# Minibinder substitutions against a putative PIN family toxin

The target is the putative toxin-antitoxin system toxin component, PIN family, from the Patescibacteria group.

Target sequence: MLKAVLDTNVLINGVQDEASYSFRIIKAVIEGKITAVVNRQLQQENRLKTSELIKDQGYKEFLENYYYKTEFIKRYSHENVVEWDEEDNKLIAAALDGGAKFVVTEDRDLLFLGEHKGIRMVTPQEFWRYYQENEEGASSDWQDWMKNLIGK

Starting binder sequence: SEDELQEQFSIVFKALKEVVSEAILRDFIDRYHALQDRLDELPKKFFKVKRSGVNVEEGLEKIAEEYFSIIDELKALLEEAIRVLEEALAQ

Here is the predicted structure of the unmutated complex.
Amino acid sequence: MLKAVLDTNVLINGVQDEASYSFRIIKAVIEGKITAVVNRQLQQENRLKTSELIKDQGYKEFLENYYYKTEFIKRYSHENVVEWDEEDNKLIAAALDGGAKFVVTEDRDLLFLGEHKGIRMVTPQEFWRYYQENEEGASSDWQDWMKNLIGK
Amino acid sequence: SEDELQEQFSIVFKALKEVVSEAILRDFIDRYHALQDRLDELPKKFFKVKRSGVNVEEGLEKIAEEYFSIIDELKALLEEAIRVLEEALAQ
Repeated sequence: MLKAVLDTNVLINGVQDEASYSFRIIKAVIEGKITAVVNRQLQQENRLKTSELIKDQGYKEFLENYYYKTEFIKRYSHENVVEWDEEDNKLIAAALDGGAKFVVTEDRDLLFLGEHKGIRMVTPQEFWRYYQENEEGASSDWQDWMKNLIGK
Repeated sequence: SEDELQEQFSIVFKALKEVVSEAILRDFIDRYHALQDRLDELPKKFFKVKRSGVNVEEGLEKIAEEYFSIIDELKALLEEAIRVLEEALAQ
């Protein structure tokens, strides 16, 4: 099963846009198909930055289902990869401590970094495409076949 | 493409939320999700056909037909949602 850390903005955008890849990822976490890893620092940030959203009962129920399904990691390791951005370092630290191979984000600095200690920084769209292939055994054959199919 | 359709649905759903009832919006969203669920099953069918090694070409043709059928259904749903949006904006 895939493990990922979700950037707080991915959570916020996904809750508010049910057509988005972010929403699909969060729904897959709620359904137990993807493991979202959180540590204490990320959980606190998530709850703080969603505090206005939970005034809507529908968003509250969706978010509480998500929070219930997250894998909480008590250990916190310091990472200083992005010297000027402690929030981005929290995402990488949570991924390392939780054994997640992915950080899902729209943050340009993280996406530019690309990879750190085997952890890939990816957009929600990139992660969802990887999930679709890896649900059936980590093959690019489906994407290659689709490219040829659409190209005709 | 799927990505272009996703972007258009995001725009249209956001706009519909402002001008139609929650029940109408929920109906469009649920129908969208049902079609997305069908798309999400196609990679599973693809790998099952490939692993079987039996009638592979025919199985893949069927998956391709299903893919394009779902895309056509998504386009039709989007057109319907746009019409409802336009009617609501016109009063």

All structures and binding effects here are computed, not measured, and may be mistaken.

## Step 1: Gln6Val

Binder Gln6, in helix 1, hydrogen-bonds to the target's Ala19 backbone and lies against Ala19, Ser20 and Tyr21. With valine, predicted affinity increases, and this becomes the working design. Val6 keeps only the Tyr21 contact, suggesting that a compact nonpolar group beside that ring is worth more than the hydrogen bond.

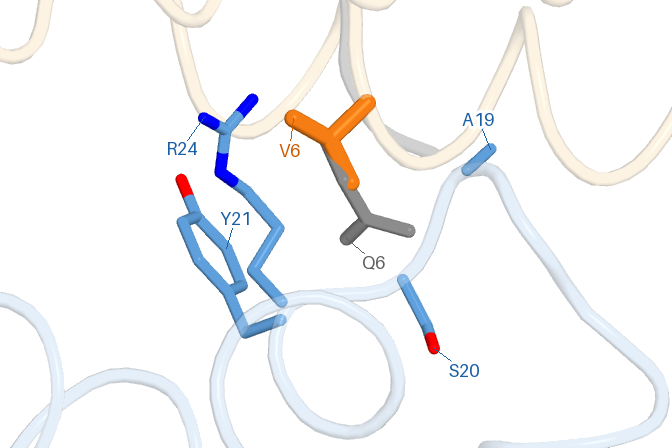
Gln6Val beside target Ala19, Ser20, Tyr21 and Arg24, with the old side chain gray, the new one orange and target residues blue. Each close-up shows one of several predicted models, with close polar atoms joined by dashes; only those that persist from model to model count as bonds in the text.

## Step 2: Ile24Thr, Gln36Met and Glu57Pro

Binder Gln36, in helix 2, rests on target Arg24, while Ile24 and Glu57 make no lasting target contact. The combination is predicted to stabilize the complex, and all three are carried forward. Met36 only grazes Arg24, which gains a salt bridge from binder Glu2. That pairing may help, but no single substitution can be credited.

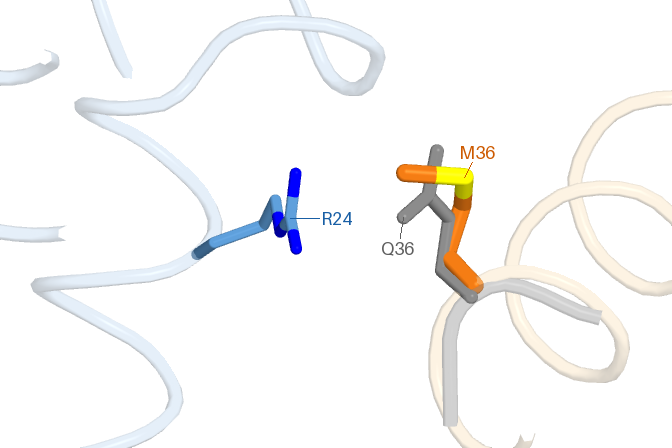
Gln36Met with target Arg24.

## Step 3: Val6Phe, Pro43Val and Phe47Arg

Binder Val6 touches target Tyr21. In helix 2, Pro43 and Phe47 cover target Trp142 and touch Gln132 and Glu133, respectively. Predicted affinity decreases sharply. Val43 keeps proline's contacts, but Phe6 hardly engages, and Arg47 leaves Trp142 for polar partners, including target Glu135. Uncovering the tryptophan is one plausible cost.

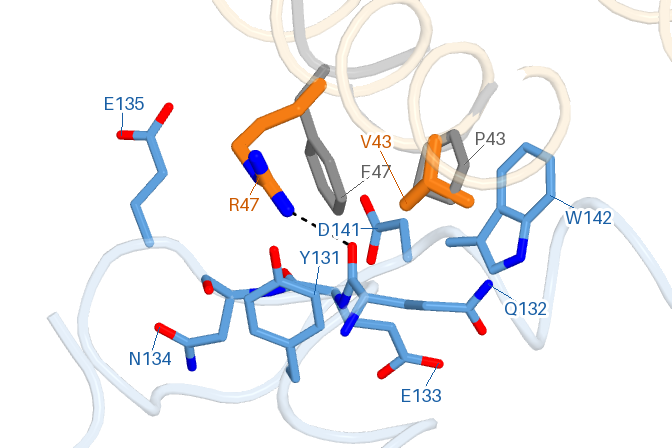
Phe47Arg and Pro43Val near target Gln132, Glu135 and Trp142.

## Step 4: Lys44Phe

Binder Lys44, in helix 2, sits near the like charge of target Lys33. Phenylalanine is predicted to be tolerated, with no clear gain, so the working design keeps lysine. Phe44 removes the repulsion and meets target Tyr131 and Glu135, but binder Phe47 slips off Trp142, perhaps cancelling the benefit.

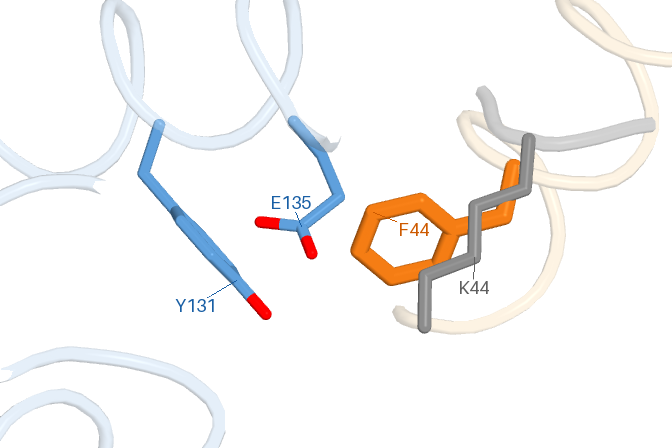
Lys44Phe with target Tyr131 and Glu135.

## Step 5: Ser10Asn

Binder Ser10, in helix 1, hydrogen-bonds to target Asp17. Asparagine is predicted to be very damaging. It rests on target Ala19 instead, and binder Lys14 stops packing against Asp17. The short hydroxyl seems to fit a spacing that the larger amide cannot.

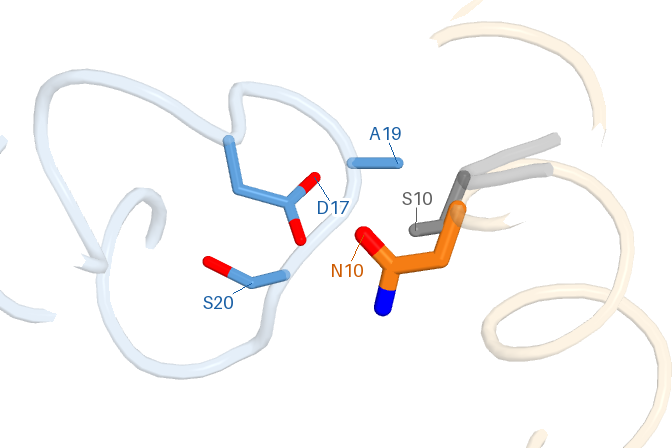
Ser10Asn beside target Asp17, Ala19 and Ser20.

## Step 6: Asp3Ile and Arg26Lys

Binder Asp3 hydrogen-bonds to target Tyr21 and Gln125 and pairs with Arg129. Arg26, in helix 2, forms a salt bridge with target Glu18. The variant is inferior by the score. Ile3 merely touches Gln125, and Lys26, though still positive, makes no stable contact. Either loss of polar bonding could be responsible.

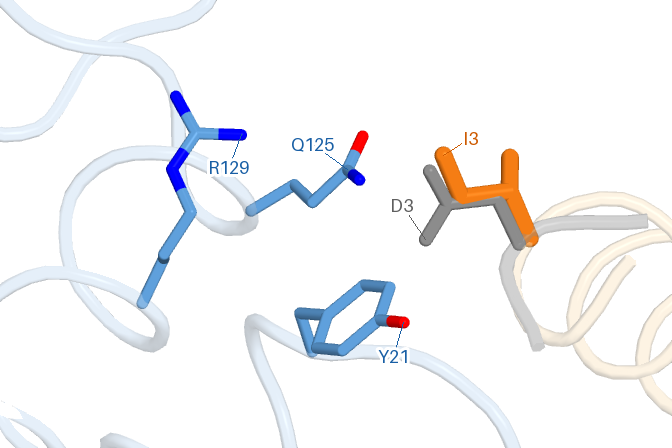
Asp3Ile with target Tyr21, Gln125 and Arg129.

## Step 7: Tyr67Phe

Binder Tyr67, in helix 3, lies against target Met146 and Ile150. Removing its hydroxyl is predicted to destabilize the complex. Phe67 keeps both neighbors, so the local contacts do not explain the result. Binder Glu2 loses its bridge to target Arg129, but that also happens harmlessly in step 4.

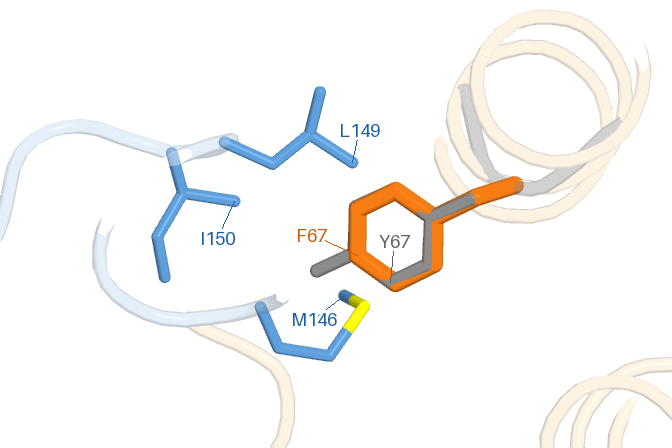
Tyr67Phe with target Met146, Leu149 and Ile150.

## Step 8: Glu2Ala and Arg26Phe

Binder Glu2 bridges to target Arg24 and Arg129, and Arg26 to target Glu18. Predicted affinity decreases steeply. Neither replacement holds onto the target, and binder Asp3 also loses Arg129. Stripping complementary charge from two sites is the likely cause.

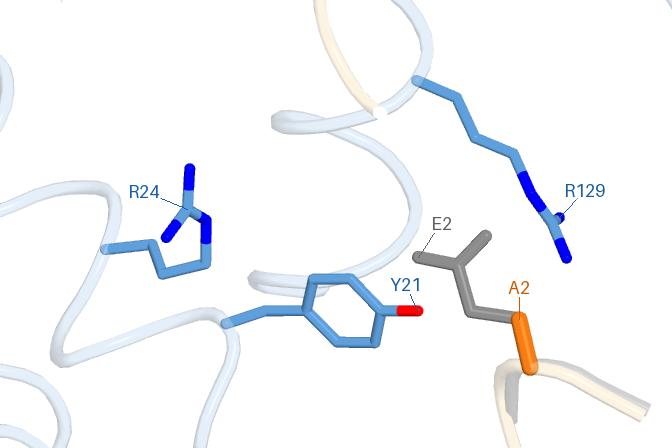
Glu2Ala near target Tyr21, Arg24 and Arg129.

## Step 9: Glu2Phe and Ala64Ser

Binder Glu2 pairs with the same target arginines, while Ala64, in helix 3, nestles against target Trp145 and Leu149. By the score, this pair is far inferior. Phe2 only brushes target Tyr21, which binder Val6 no longer contacts. Ser64 keeps its neighbors but brings a hydroxyl to a nonpolar surface, so both substitutions may contribute.

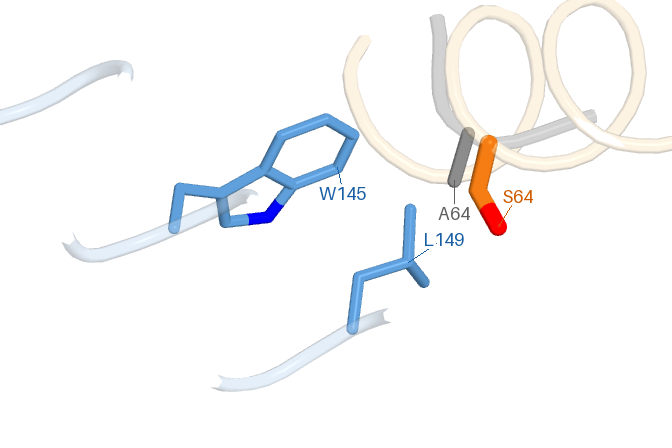
Ala64Ser with target Trp145 and Leu149.

## Step 10: Glu2Asp, Ser10Arg and Asp30Ala

Binder Glu2 reaches target Arg24 and Arg129, Ser10 bonds to target Asp17, and Asp30 has no regular partner. Together the substitutions are predicted to destabilize the complex greatly. The shorter Asp2 scarcely reaches Arg129. Arg10 forms a salt bridge with Asp17, but binder Lys14 loses its packing there, as with Asn10, hinting at crowding.

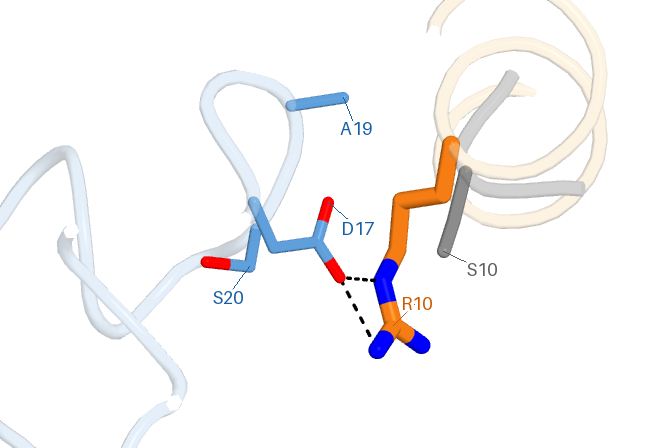
Ser10Arg beside target Asp17, Ala19 and Ser20.

## Step 11: Phe47His and Phe68Leu

Binder Phe47 contacts target Glu133 and Trp142, and Phe68, in helix 3, contacts target Leu149 and Ile150. The pair is predicted to be severely damaging. The variant cannot be placed reliably on the target, so its contacts are unknown. Shrinking both large hydrophobic side chains may leave too little to anchor this end.

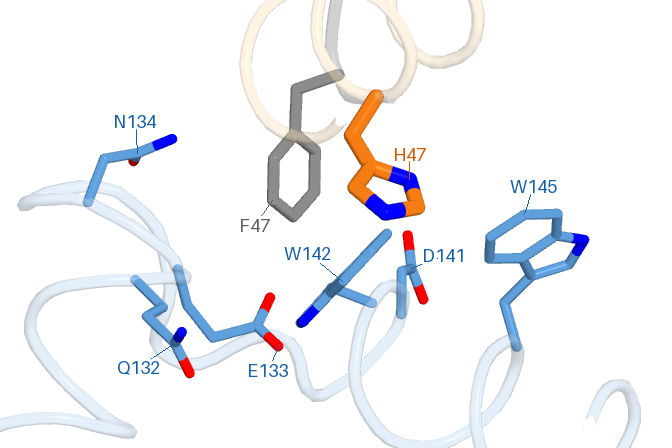
Phe47His, with the variant laid onto the earlier design's pose, near target Glu133, Trp142 and Trp145.

## Step 12: Asp3Gln, Phe9Leu and His33Ser

Binder Asp3 engages target Tyr21, Gln125 and Arg129, and Phe9 skims Ala19. His33, in helix 2, hydrogen-bonds to target Glu18 and lies against Phe23. A large decrease in predicted affinity follows. Neutral Gln3 retains only Gln125, while Leu9 and Ser33 lose touch. The missing charge and histidine ring are both plausible causes.

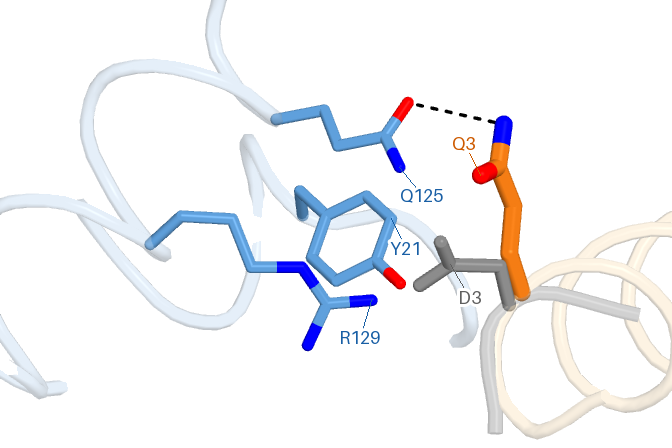
Asp3Gln with target Tyr21, Gln125 and Arg129.

## Step 13: Val6Ile and Arg26Asn

Binder Val6 sits on target Tyr21, and Arg26 pairs with target Glu18. The result is much inferior by the score. Ile6 preserves the ring contact, whereas Asn26 loses Glu18. Position 26 is the likelier culprit, though this pair cannot establish that.

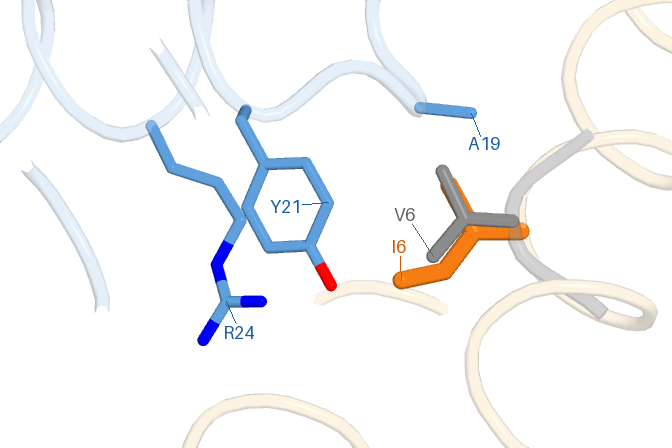
Val6Ile beside target Ala19, Tyr21 and Arg24.

## Step 14: Arg26Ala

Here binder Arg26, the partner of target Glu18, is replaced alone. Predicted affinity decreases greatly. The salt bridge disappears, and binder His33 shifts its hydrogen bond from the Glu18 side chain to the backbone. Arginine probably both complements the glutamate and positions it for His33, which fits the earlier substitutions here.

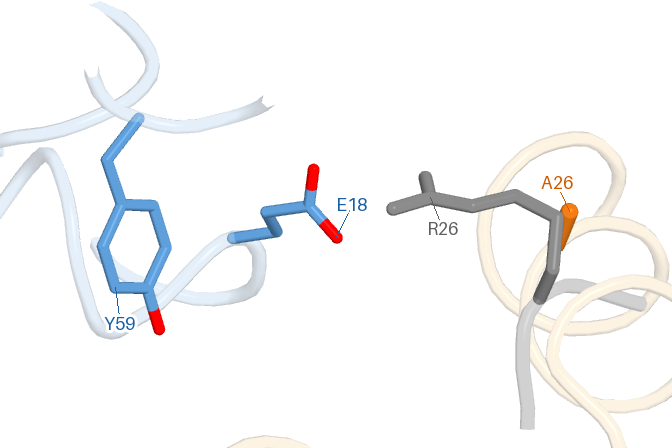
Arg26Ala with target Glu18 and Tyr59.

## Step 15: Lys14Pro and Leu60Phe

Binder Lys14 forms a salt bridge with target Asp17, and Leu60, in helix 3, leans on target Trp145. These substitutions are predicted to be damaging. Phe60 still meets Trp145, but Pro14 gives up Asp17 and may distort helix 1, since proline cannot donate a backbone hydrogen bond.

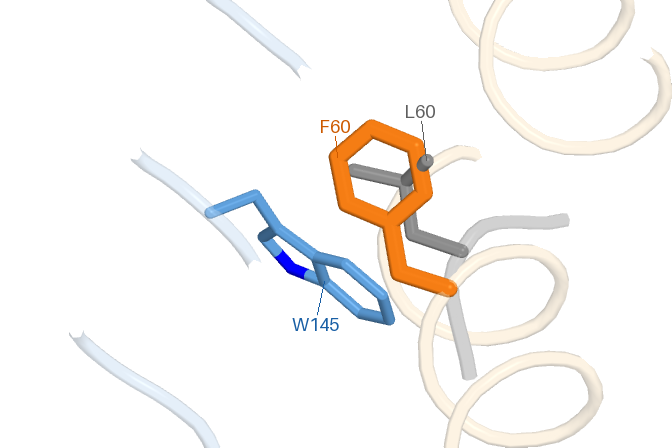
Leu60Phe with target Trp145.

## Step 16: Arg26Glu and Pro43Tyr

Binder Arg26 pairs with target Glu18, while Pro43 touches target Gln132 and Trp142. The variant is predicted to destabilize the complex substantially. The binder shifts on the target, although Tyr43 keeps proline's partners. Glu26 loses the bridge and may repel Glu18, so tyrosine's own effect remains unclear.

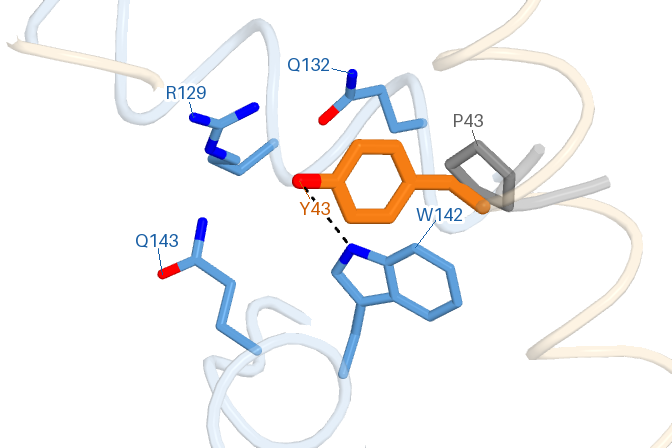
Pro43Tyr among target Arg129, Gln132, Trp142 and Gln143.

## Step 17: Lys44Phe and Phe68Tyr

Binder Lys44 lies near target Lys33, and Phe68 rests on target Leu149 and Ile150. The pair is predicted to be advantageous, and both enter the working design. Phe44 meets target Tyr131, while Tyr68 stays on Leu149 and hydrogen-bonds to its backbone. Since Lys44Phe alone made little difference, the new hydroxyl probably supplies the gain, though the two may cooperate.

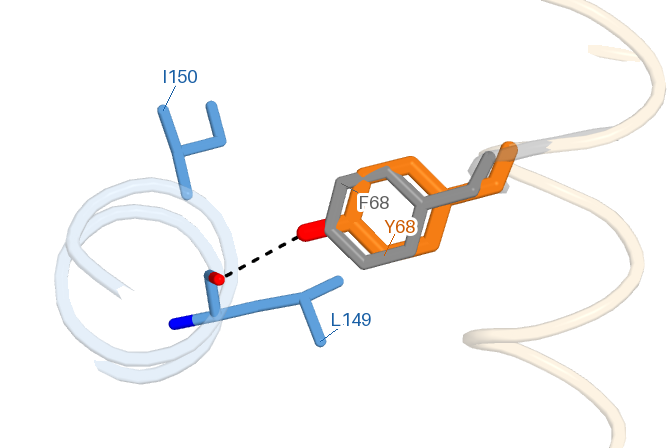
Phe68Tyr with target Leu149 and Ile150.

## The final design

The best design carries Gln6Val, Ile24Thr, Gln36Met, Lys44Phe, Glu57Pro and Phe68Tyr. It is far superior to the start by the score, and its interface is predicted with confidence.

Final binder sequence: SEDELVEQFSIVFKALKEVVSEATLRDFIDRYHALMDRLDELPFKFFKVKRSGVNVPEGLEKIAEEYYSIIDELKALLEEAIRVLEEALAQ

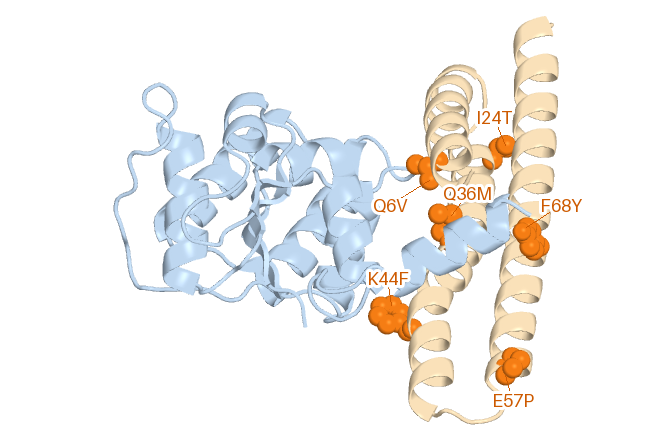
The final complex, with the target pale blue, the binder pale orange and side chains that differ from the start as orange spheres.

## What this target wants from a binder

At the target's acidic loop, the predictions favor binder Arg26 and His33 for Glu18, and a small Ser10 with Lys14 for Asp17. Single substitutions support Arg26 and Ser10 most directly. Nearby, they favor compact Val6 against target Tyr21, and acidic Glu2 and Asp3 for target Arg24 and Arg129, though those acids were only changed in combinations.

Target Trp142, Trp145, Met146, Leu149 and Ile150 offer a hydrophobic surface, covered by binder Leu42, Pro43, Phe46, Phe47, Leu60, Ile63, Ala64, Tyr67 and Tyr68. The predictions favor nonpolar packing here, with tyrosine over phenylalanine at 67 and probably at 68. Position 44 tolerates phenylalanine.

They argue against replacing Arg26 or enlarging Ser10 and, less certainly, against shortening Glu2, neutralizing Glu2 or Asp3, putting proline at 14, or making 47 or 64 polar.